Interviewer: The starting design is a 63-residue minibinder: MSEDDLDETIRQQRKTLKALRAIIPNGSFNMPREELERLARALEKRIAALARSSSDGDDDDDG

Its target is a bacterial stress-response A/B barrel domain-containing protein: MLKHIVMWKLKEFAEGKTKAENALIMKESLERLVGIVPEIISLQVGINEKESDMAYDAVLISTFADAEALARYKVHPEHVKVSDYCKKIRESRTFVDFTE

Co-folded model of the target and the binder:
Amino acid sequence: MLKHIVMWKLKEFAEGKTKAENALIMKESLERLVGIVPEIISLQVGINEKESDMAYDAVLISTFADAEALARYKVHPEHVKVSDYCKKIRESRTFVDFTE
Amino acid sequence: MSEDDLDETIRQQRKTLKALRAIIPNGSFNMPREELERLARALEKRIAALARSSSDGDDDDDG
Repeated sequence: MLKHIVMWKLKEFAEGKTKAENALIMKESLERLVGIVPEIISLQVGINEKESDMAYDAVLISTFADAEALARYKVHPEHVKVSDYCKKIRESRTFVDFTE
Repeated sequence: MSEDDLDETIRQQRKTLKALRAIIPNGSFNMPREELERLARALEKRIAALARSSSDGDDDDDG
């Protein structure tokens, strides 16, 4: 199984909304893809609820059968819509893909 | 994969491991702590394996 882990630092304001508002929208938008994108075995987003200088504001932990399934997920039209939104609200992003 | 691509992969994975470990003690992400710790350990082992494959084979542990 392939793990796809992503972490974001979010802008304080973007798309007319605060970081807290955008974090929740991002979480809901990504988690809604479960059942829409058949390649997703599991997907969960955690949001940092503390007002702190944490380097990251959100974490995605997701599971796919293999790299080909992940590639199909990445180009799925519904994921592309969410990804485009994430690009507008994020300040930075780091990720890892690994099999276990 | 070229050595430059492998080095970039290792660097990227180490960055993400550091980020993942930074959120575990906080508990504020509403994520299962045991699962995050397990994932961090699994990623650390993968990075160590990648780093050994990129060396000239002079590691003390060949397992």

How does the binder sit?

Designer: Two helices and their connecting loop lie across the target's strands. On the first helix, Gln12 and Thr16 hydrogen-bond to target Thr94 and the Phe95 backbone. The loop rests Phe29 and Met31 near target Gly46 and Val59, and the second helix covers target Ile61 and Phe98. All structures and binding outcomes here are computed, not measured.

Interviewer: What happens with L20V and A22L together?

Designer: In the first helix, Leu20 only grazes target Met7, and Ala22 target Met54. The mutant is predicted to bind much more weakly, and it cannot be placed reliably on the target. Either mutation could be responsible.

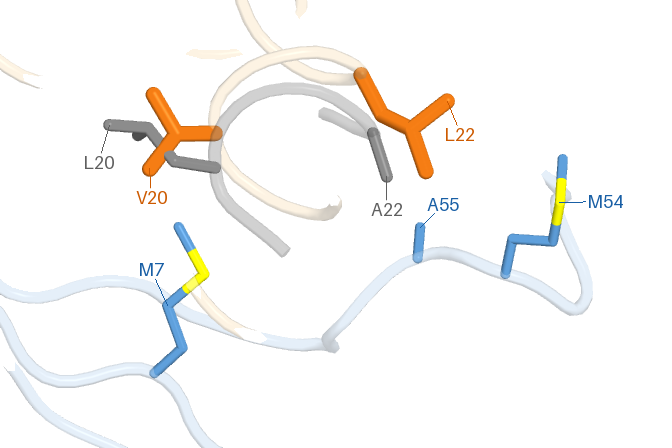
L20V and A22L near target Met7, Met54 and Ala55, with old side chains gray, new ones orange and target residues blue. Here and below, any dashes link polar atoms that lie close in one sampled model; the text goes by what most predictions agree on, which may be fewer bonds.

Interviewer: And L43I, in the second helix?

Designer: Leu43 rests against target Val96 and Phe98. Predicted binding is essentially unchanged, so the starting design remains the incumbent, the best so far. Isoleucine meets the same pair, suggesting that this hydrophobic patch accepts either shape.

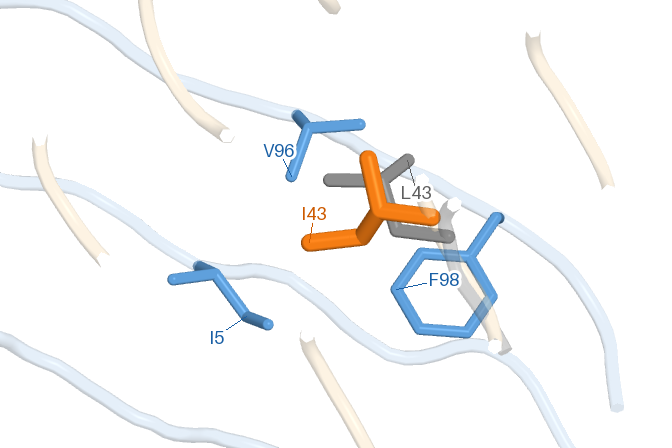
L43I beside target Ile5, Val96 and Phe98.

Interviewer: What about M31L?

Designer: Met31 reaches from the loop to target Gln44, Gly46, Val59 and Ile61. The mutant is predicted to bind about as well and is not kept. Leucine retains only Gln44 and Gly46, so methionine's full reach seems dispensable.

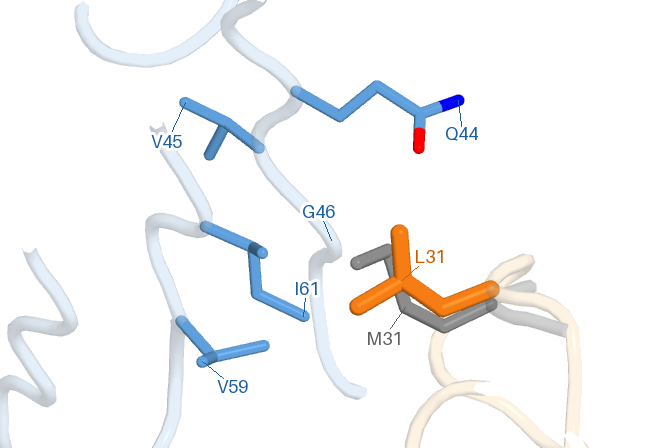
M31L with target Gln44, Gly46, Val59 and Ile61.

Interviewer: How does A22V fare?

Designer: Ala22 just brushes target Met54. With valine, predicted binding is reduced. Valine makes fuller contact with Met54, while binder Met31 loses target Val59. A side chain branched at its beta carbon suits a helix less well than alanine, which may outweigh the added contact.

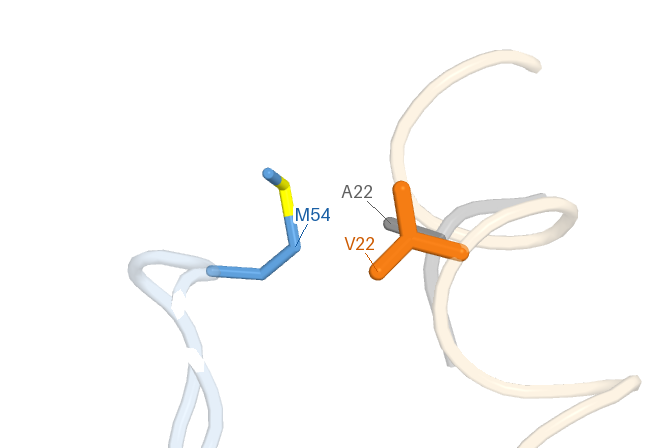
A22V next to target Met54.

Interviewer: What does R46H do?

Designer: Arg46, in the second helix, lies against target Phe98. This mutant is predicted to bind more tightly and becomes the incumbent. Histidine keeps that contact, and its compact ring may suit the aromatic partner better than a long, charged chain. Elsewhere, binder Thr16 settles against target Thr94 and binder Phe29 gains target Gly46, though binder Leu39 loses target Ile5.

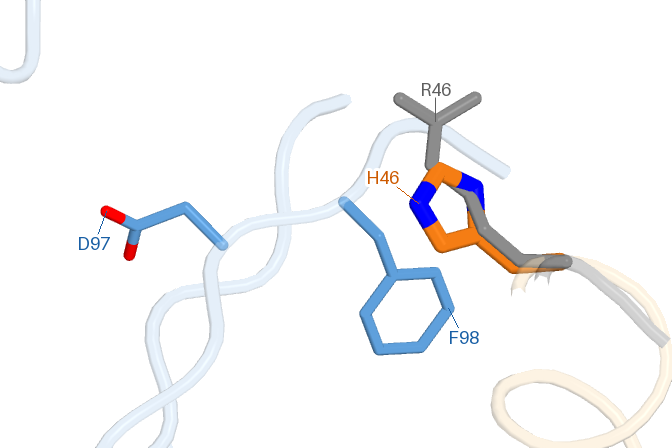
R46H with target Asp97 and Phe98.

Interviewer: With His46 in place, what about L39M?

Designer: Leu39, on the same helix, touches target Lys3 and Ile61. The mutant is expected to be a weaker binder. Methionine keeps both and adds target Ile5, so the contacts don't explain the result. Its greater flexibility may carry a cost.

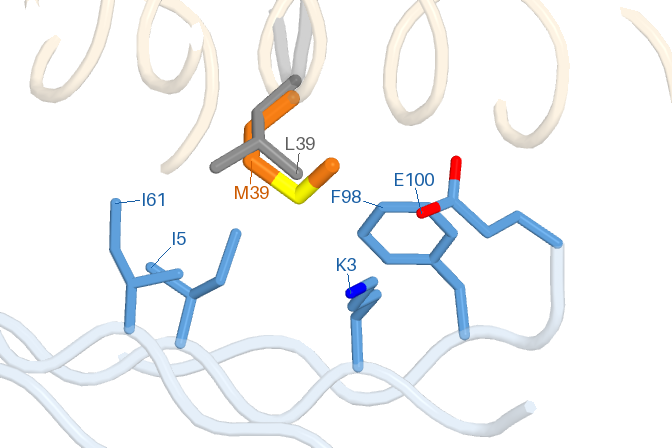
L39M among target Lys3, Ile5 and Ile61.

Interviewer: And the loop pair S28G and M31I?

Designer: Ser28 hydrogen-bonds to target Asn48, shares a backbone hydrogen bond with Glu49 and touches Lys50. Met31 now contacts target Gln44, Gly46 and Ile61. Predicted binding is improved, and both mutations are carried forward.

Gly28 keeps only the backbone bond, while Ile31 holds target Gly46 and Ile61. Binder Asn26 gains a hydrogen bond to target Ser52 and contact with Met54, and binder Glu35 bonds to target Gln44. Glycine's backbone freedom and isoleucine's compact bulk may let the loop settle differently, but neither can be credited alone.

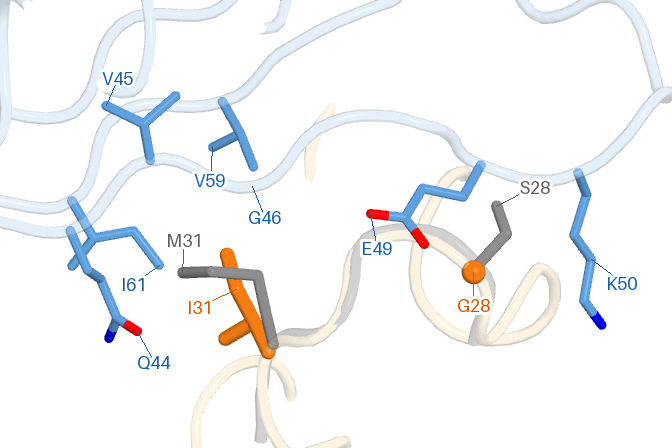
S28G and M31I with target Gln44, Gly46, Glu49, Lys50 and Ile61.

Interviewer: What comes of K15Q with A19V?

Designer: Both are in the first helix, where Lys15 skims target Tyr56 and Thr94, and Ala19 nestles against target Met7 and Tyr56. The pair is predicted to bind far worse than the incumbent. Gln15 has no lasting target contact. Val19 keeps alanine's partners, but binder Ile23 loses target Met7 and binder Thr16 fits less closely against target Thr94. Valine's bulk might displace the helix, although the two mutations' effects can't be separated.

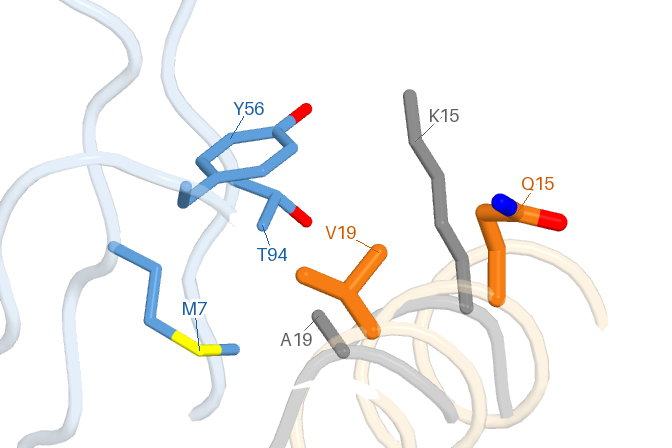
K15Q and A19V near target Met7, Tyr56 and Thr94.

Interviewer: F29Y adds a hydroxyl. What follows?

Designer: Phe29 spreads from the loop over target Gly46, Ile47, Asn48, Asp57 and Ala58. The tyrosine mutant is predicted to bind more weakly. It hydrogen-bonds to the backbone of target Tyr56 and gains Val59, but leaves Asp57 and Ala58. Accommodating the hydroxyl probably moves the ring, at a cost the new bond doesn't repay.

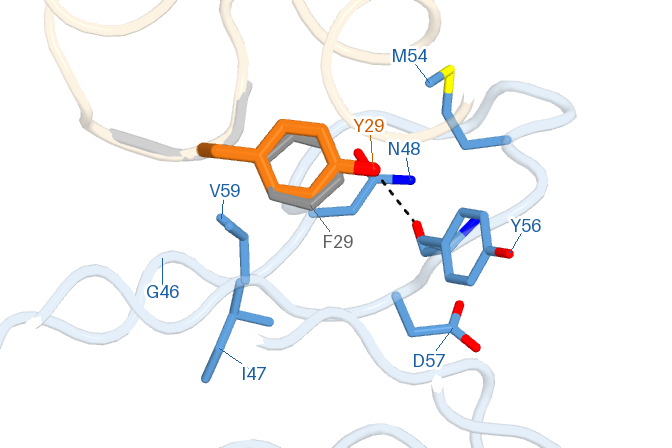
F29Y with target Gly46, Ile47, Asn48, Tyr56 and Val59.

Interviewer: How about G27D, also in the loop?

Designer: Gly27 has only a glancing contact with target Lys50. Predicted binding is reduced. Despite its opposite charge, aspartate hardly engages that lysine, and hydrogen bonds from binder Asn26 to target Ser52 and binder Asn30 to target Glu49 disappear. The turn may need a backbone shape that glycine adopts more easily.

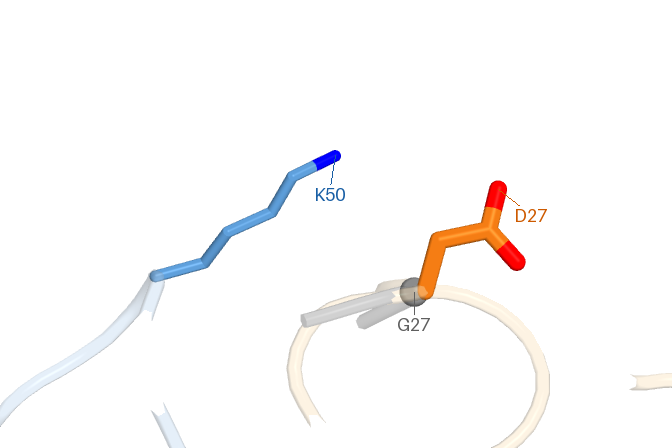
G27D beside target Lys50.

Interviewer: What does L39V give?

Designer: In the present incumbent, Leu39 contacts target Lys3, Ile5 and Ile61. The valine version is predicted to bind worse. It no longer reaches Lys3, and binder Glu35 loses its bond to target Gln44. Since methionine also falls short, leucine's particular shape seems to matter beyond its hydrophobicity.

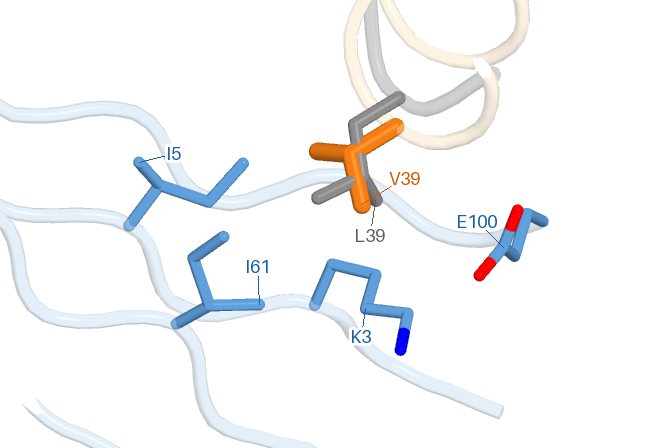
L39V with target Lys3, Ile5, Ile61 and Glu100.

Interviewer: And N26V, at the end of the first helix?

Designer: Asn26 bonds through its backbone to target Lys50, hydrogen-bonds to Ser52 and leans on Met54. The mutant is expected to be a weaker binder. Valine keeps the backbone bond and lies against Lys50, but gives up the other two partners. This target loop appears to prefer a side chain that can hydrogen-bond.

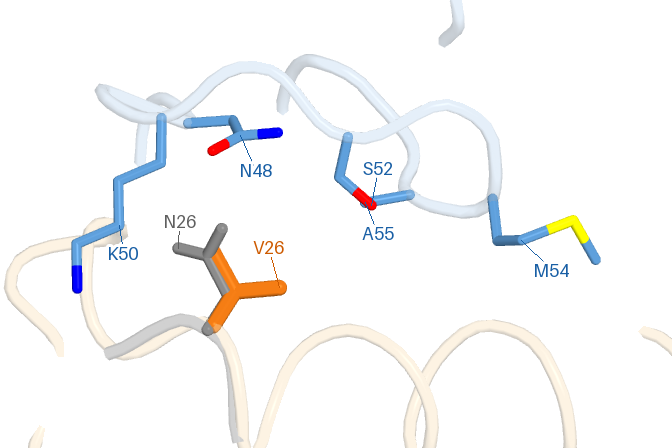
N26V near target Lys50, Ser52 and Met54.

Interviewer: What about T16N?

Designer: Thr16 hydrogen-bonds to target Thr94 and the Phe95 backbone, and fits against both residues and Val96. Predicted binding is sharply reduced. Asparagine keeps the Phe95 bond and the Val96 contact but loses Thr94, while binder Gln12 and Gln13 also lose contacts along that strand. Threonine offers a hydroxyl and a methyl close to the helix, probably satisfying polar and nonpolar neighbors at once.

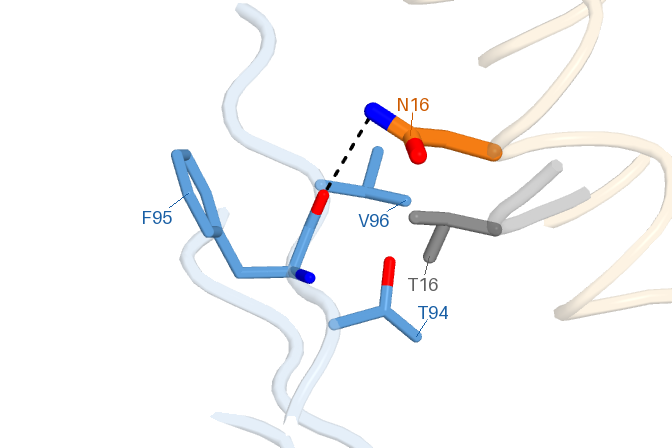
T16N against target Thr94, Phe95 and Val96.

Interviewer: How does I31S compare with the incumbent?

Designer: Ile31 covers target Gly46 and Ile61. With serine, the design is predicted to bind much more weakly. Serine scarcely reaches them, and binder Asn26 and Asn30 each lose a hydrogen bond. Methionine, leucine and isoleucine are all tolerated here, so the loop likely needs hydrophobic bulk over the space a target glycine leaves open.

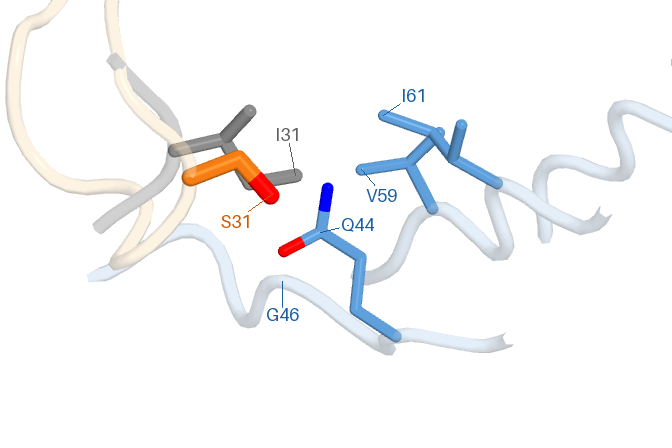
I31S with target Gln44, Gly46, Val59 and Ile61.

Interviewer: And L20K?

Designer: Leu20 makes only light contact with target Ile5 and Met7. The mutant is expected to be a far weaker binder, and no dependable bound arrangement emerges. Lysine would bring a charge to a hydrophobic surface, and it might also disturb how the binder's helices fit together. Light contact need not mean that a position is free to change.

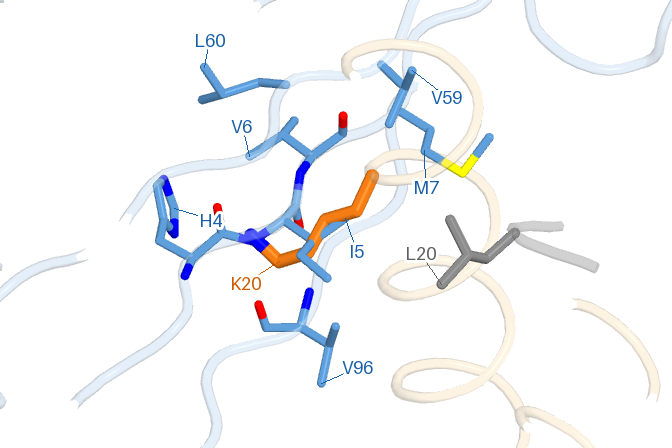
L20K, laid onto the incumbent's pose, near target Ile5, Met7, Val59 and Val96.

Interviewer: What happens when N26I is combined with F29H?

Designer: Asn26 engages target Lys50, Ser52 and Met54, while Phe29 spans target Gly46 to Asn48, plus Asp57 and Ala58. This mutant is predicted to bind far worse. The binder shifts, leaving Ile26 against target Asn48 and Lys50, and His29 against target Gly46 alone. Both of the loop's hydrogen bonds to target Glu49 vanish. A smaller, more polar ring may anchor the loop poorly, but losing asparagine could contribute too.

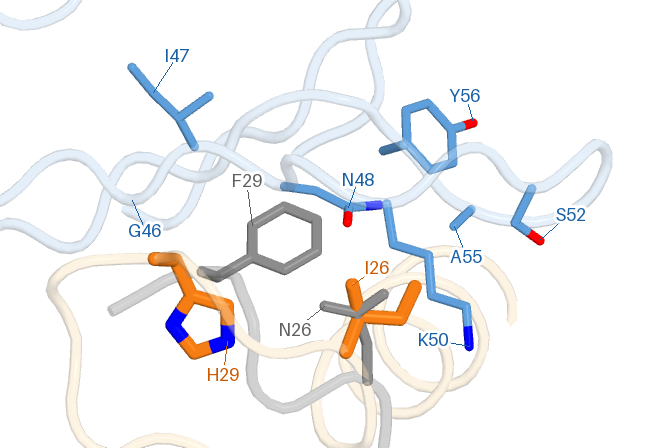
N26I and F29H with target Gly46, Asn48, Lys50 and Ser52.

Interviewer: What does K15H do?

Designer: Lys15 is only marginally in touch with target Tyr56 and Thr94. The histidine mutant is predicted to bind better and becomes the incumbent. His15 lies against both and hydrogen-bonds to Tyr56, while binder Phe29 gains target Met54. A rigid ring with polar nitrogens plausibly supplies a fit that flexible lysine does not.

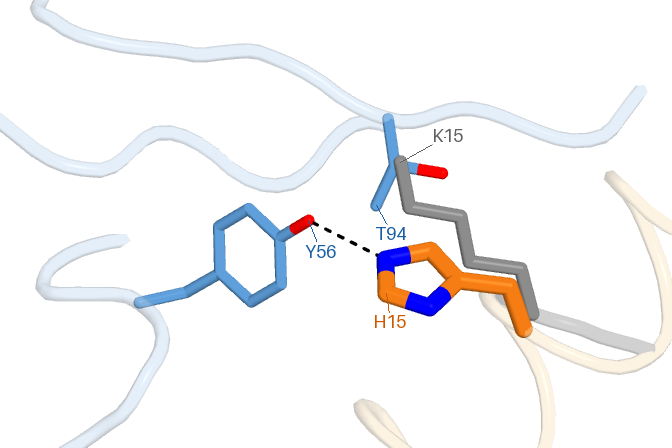
K15H beside target Tyr56 and Thr94.

Interviewer: And A22N?

Designer: Ala22 still just brushes target Met54. Predicted binding is greatly reduced. Asparagine touches Met54 just as lightly, and binder Asn26 loses its bond to target Ser52, changes that hardly explain so large a drop. Together with the valine result, this suggests that the position favors a small residue that readily forms a helix.

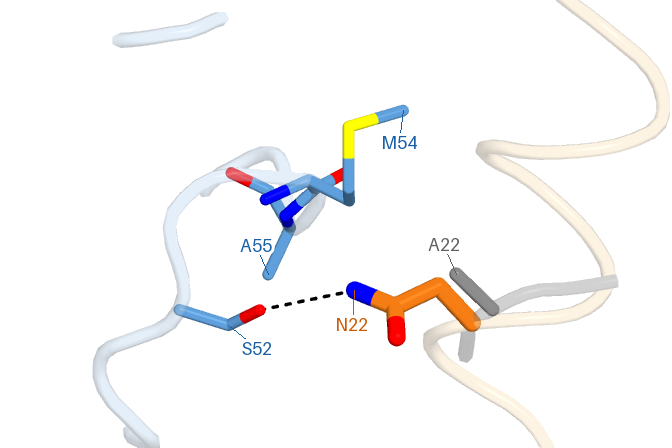
A22N near target Ser52, Met54 and Ala55.

Interviewer: Which design is best overall?

Designer: The one carrying K15H, S28G, M31I and R46H, which is predicted to bind much more tightly than the start, with a confidently modelled interface: MSEDDLDETIRQQRHTLKALRAIIPNGGFNIPREELERLARALEKHIAALARSSSDGDDDDDG

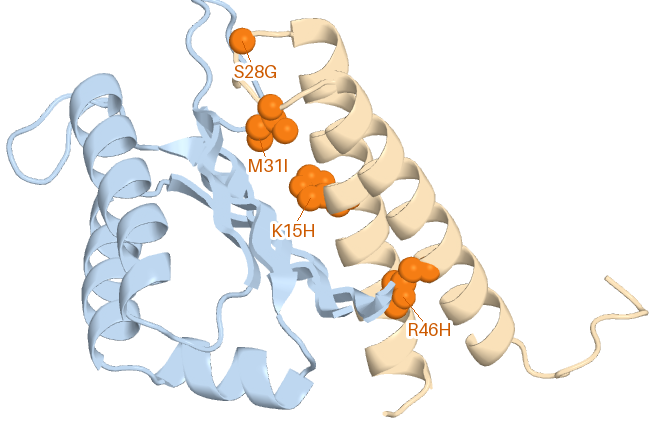
The final complex, with the target pale blue, the binder pale orange and side chains that differ from the start as orange spheres.

Interviewer: So what does this target want from a binder?

Designer: The predictions favor closely fitted hydrophobic side chains over its strands: Phe29 across target Gly46 to Asn48, a bulky nonpolar residue at binder position 31, and Leu39 against target Ile5 and Ile61. Binder position 43 takes leucine or isoleucine. Histidines at binder positions 15 and 46 suit the target's aromatic Tyr56 and Phe98. Thr16 supplies hydrogen bonds to target Thr94 and Phe95, and Asn26 to target Ser52. In the binder's loop, glycine is favored at 27, and at 28 alongside Ile31.

They argue against enlarging binder Ala22, putting lysine in place of Leu20, shrinking position 31 to serine or swapping Thr16 for asparagine. Even a new contact, like that of Tyr29 or Met39, can come with weaker predicted binding, so it is worth having only if the surrounding fit survives.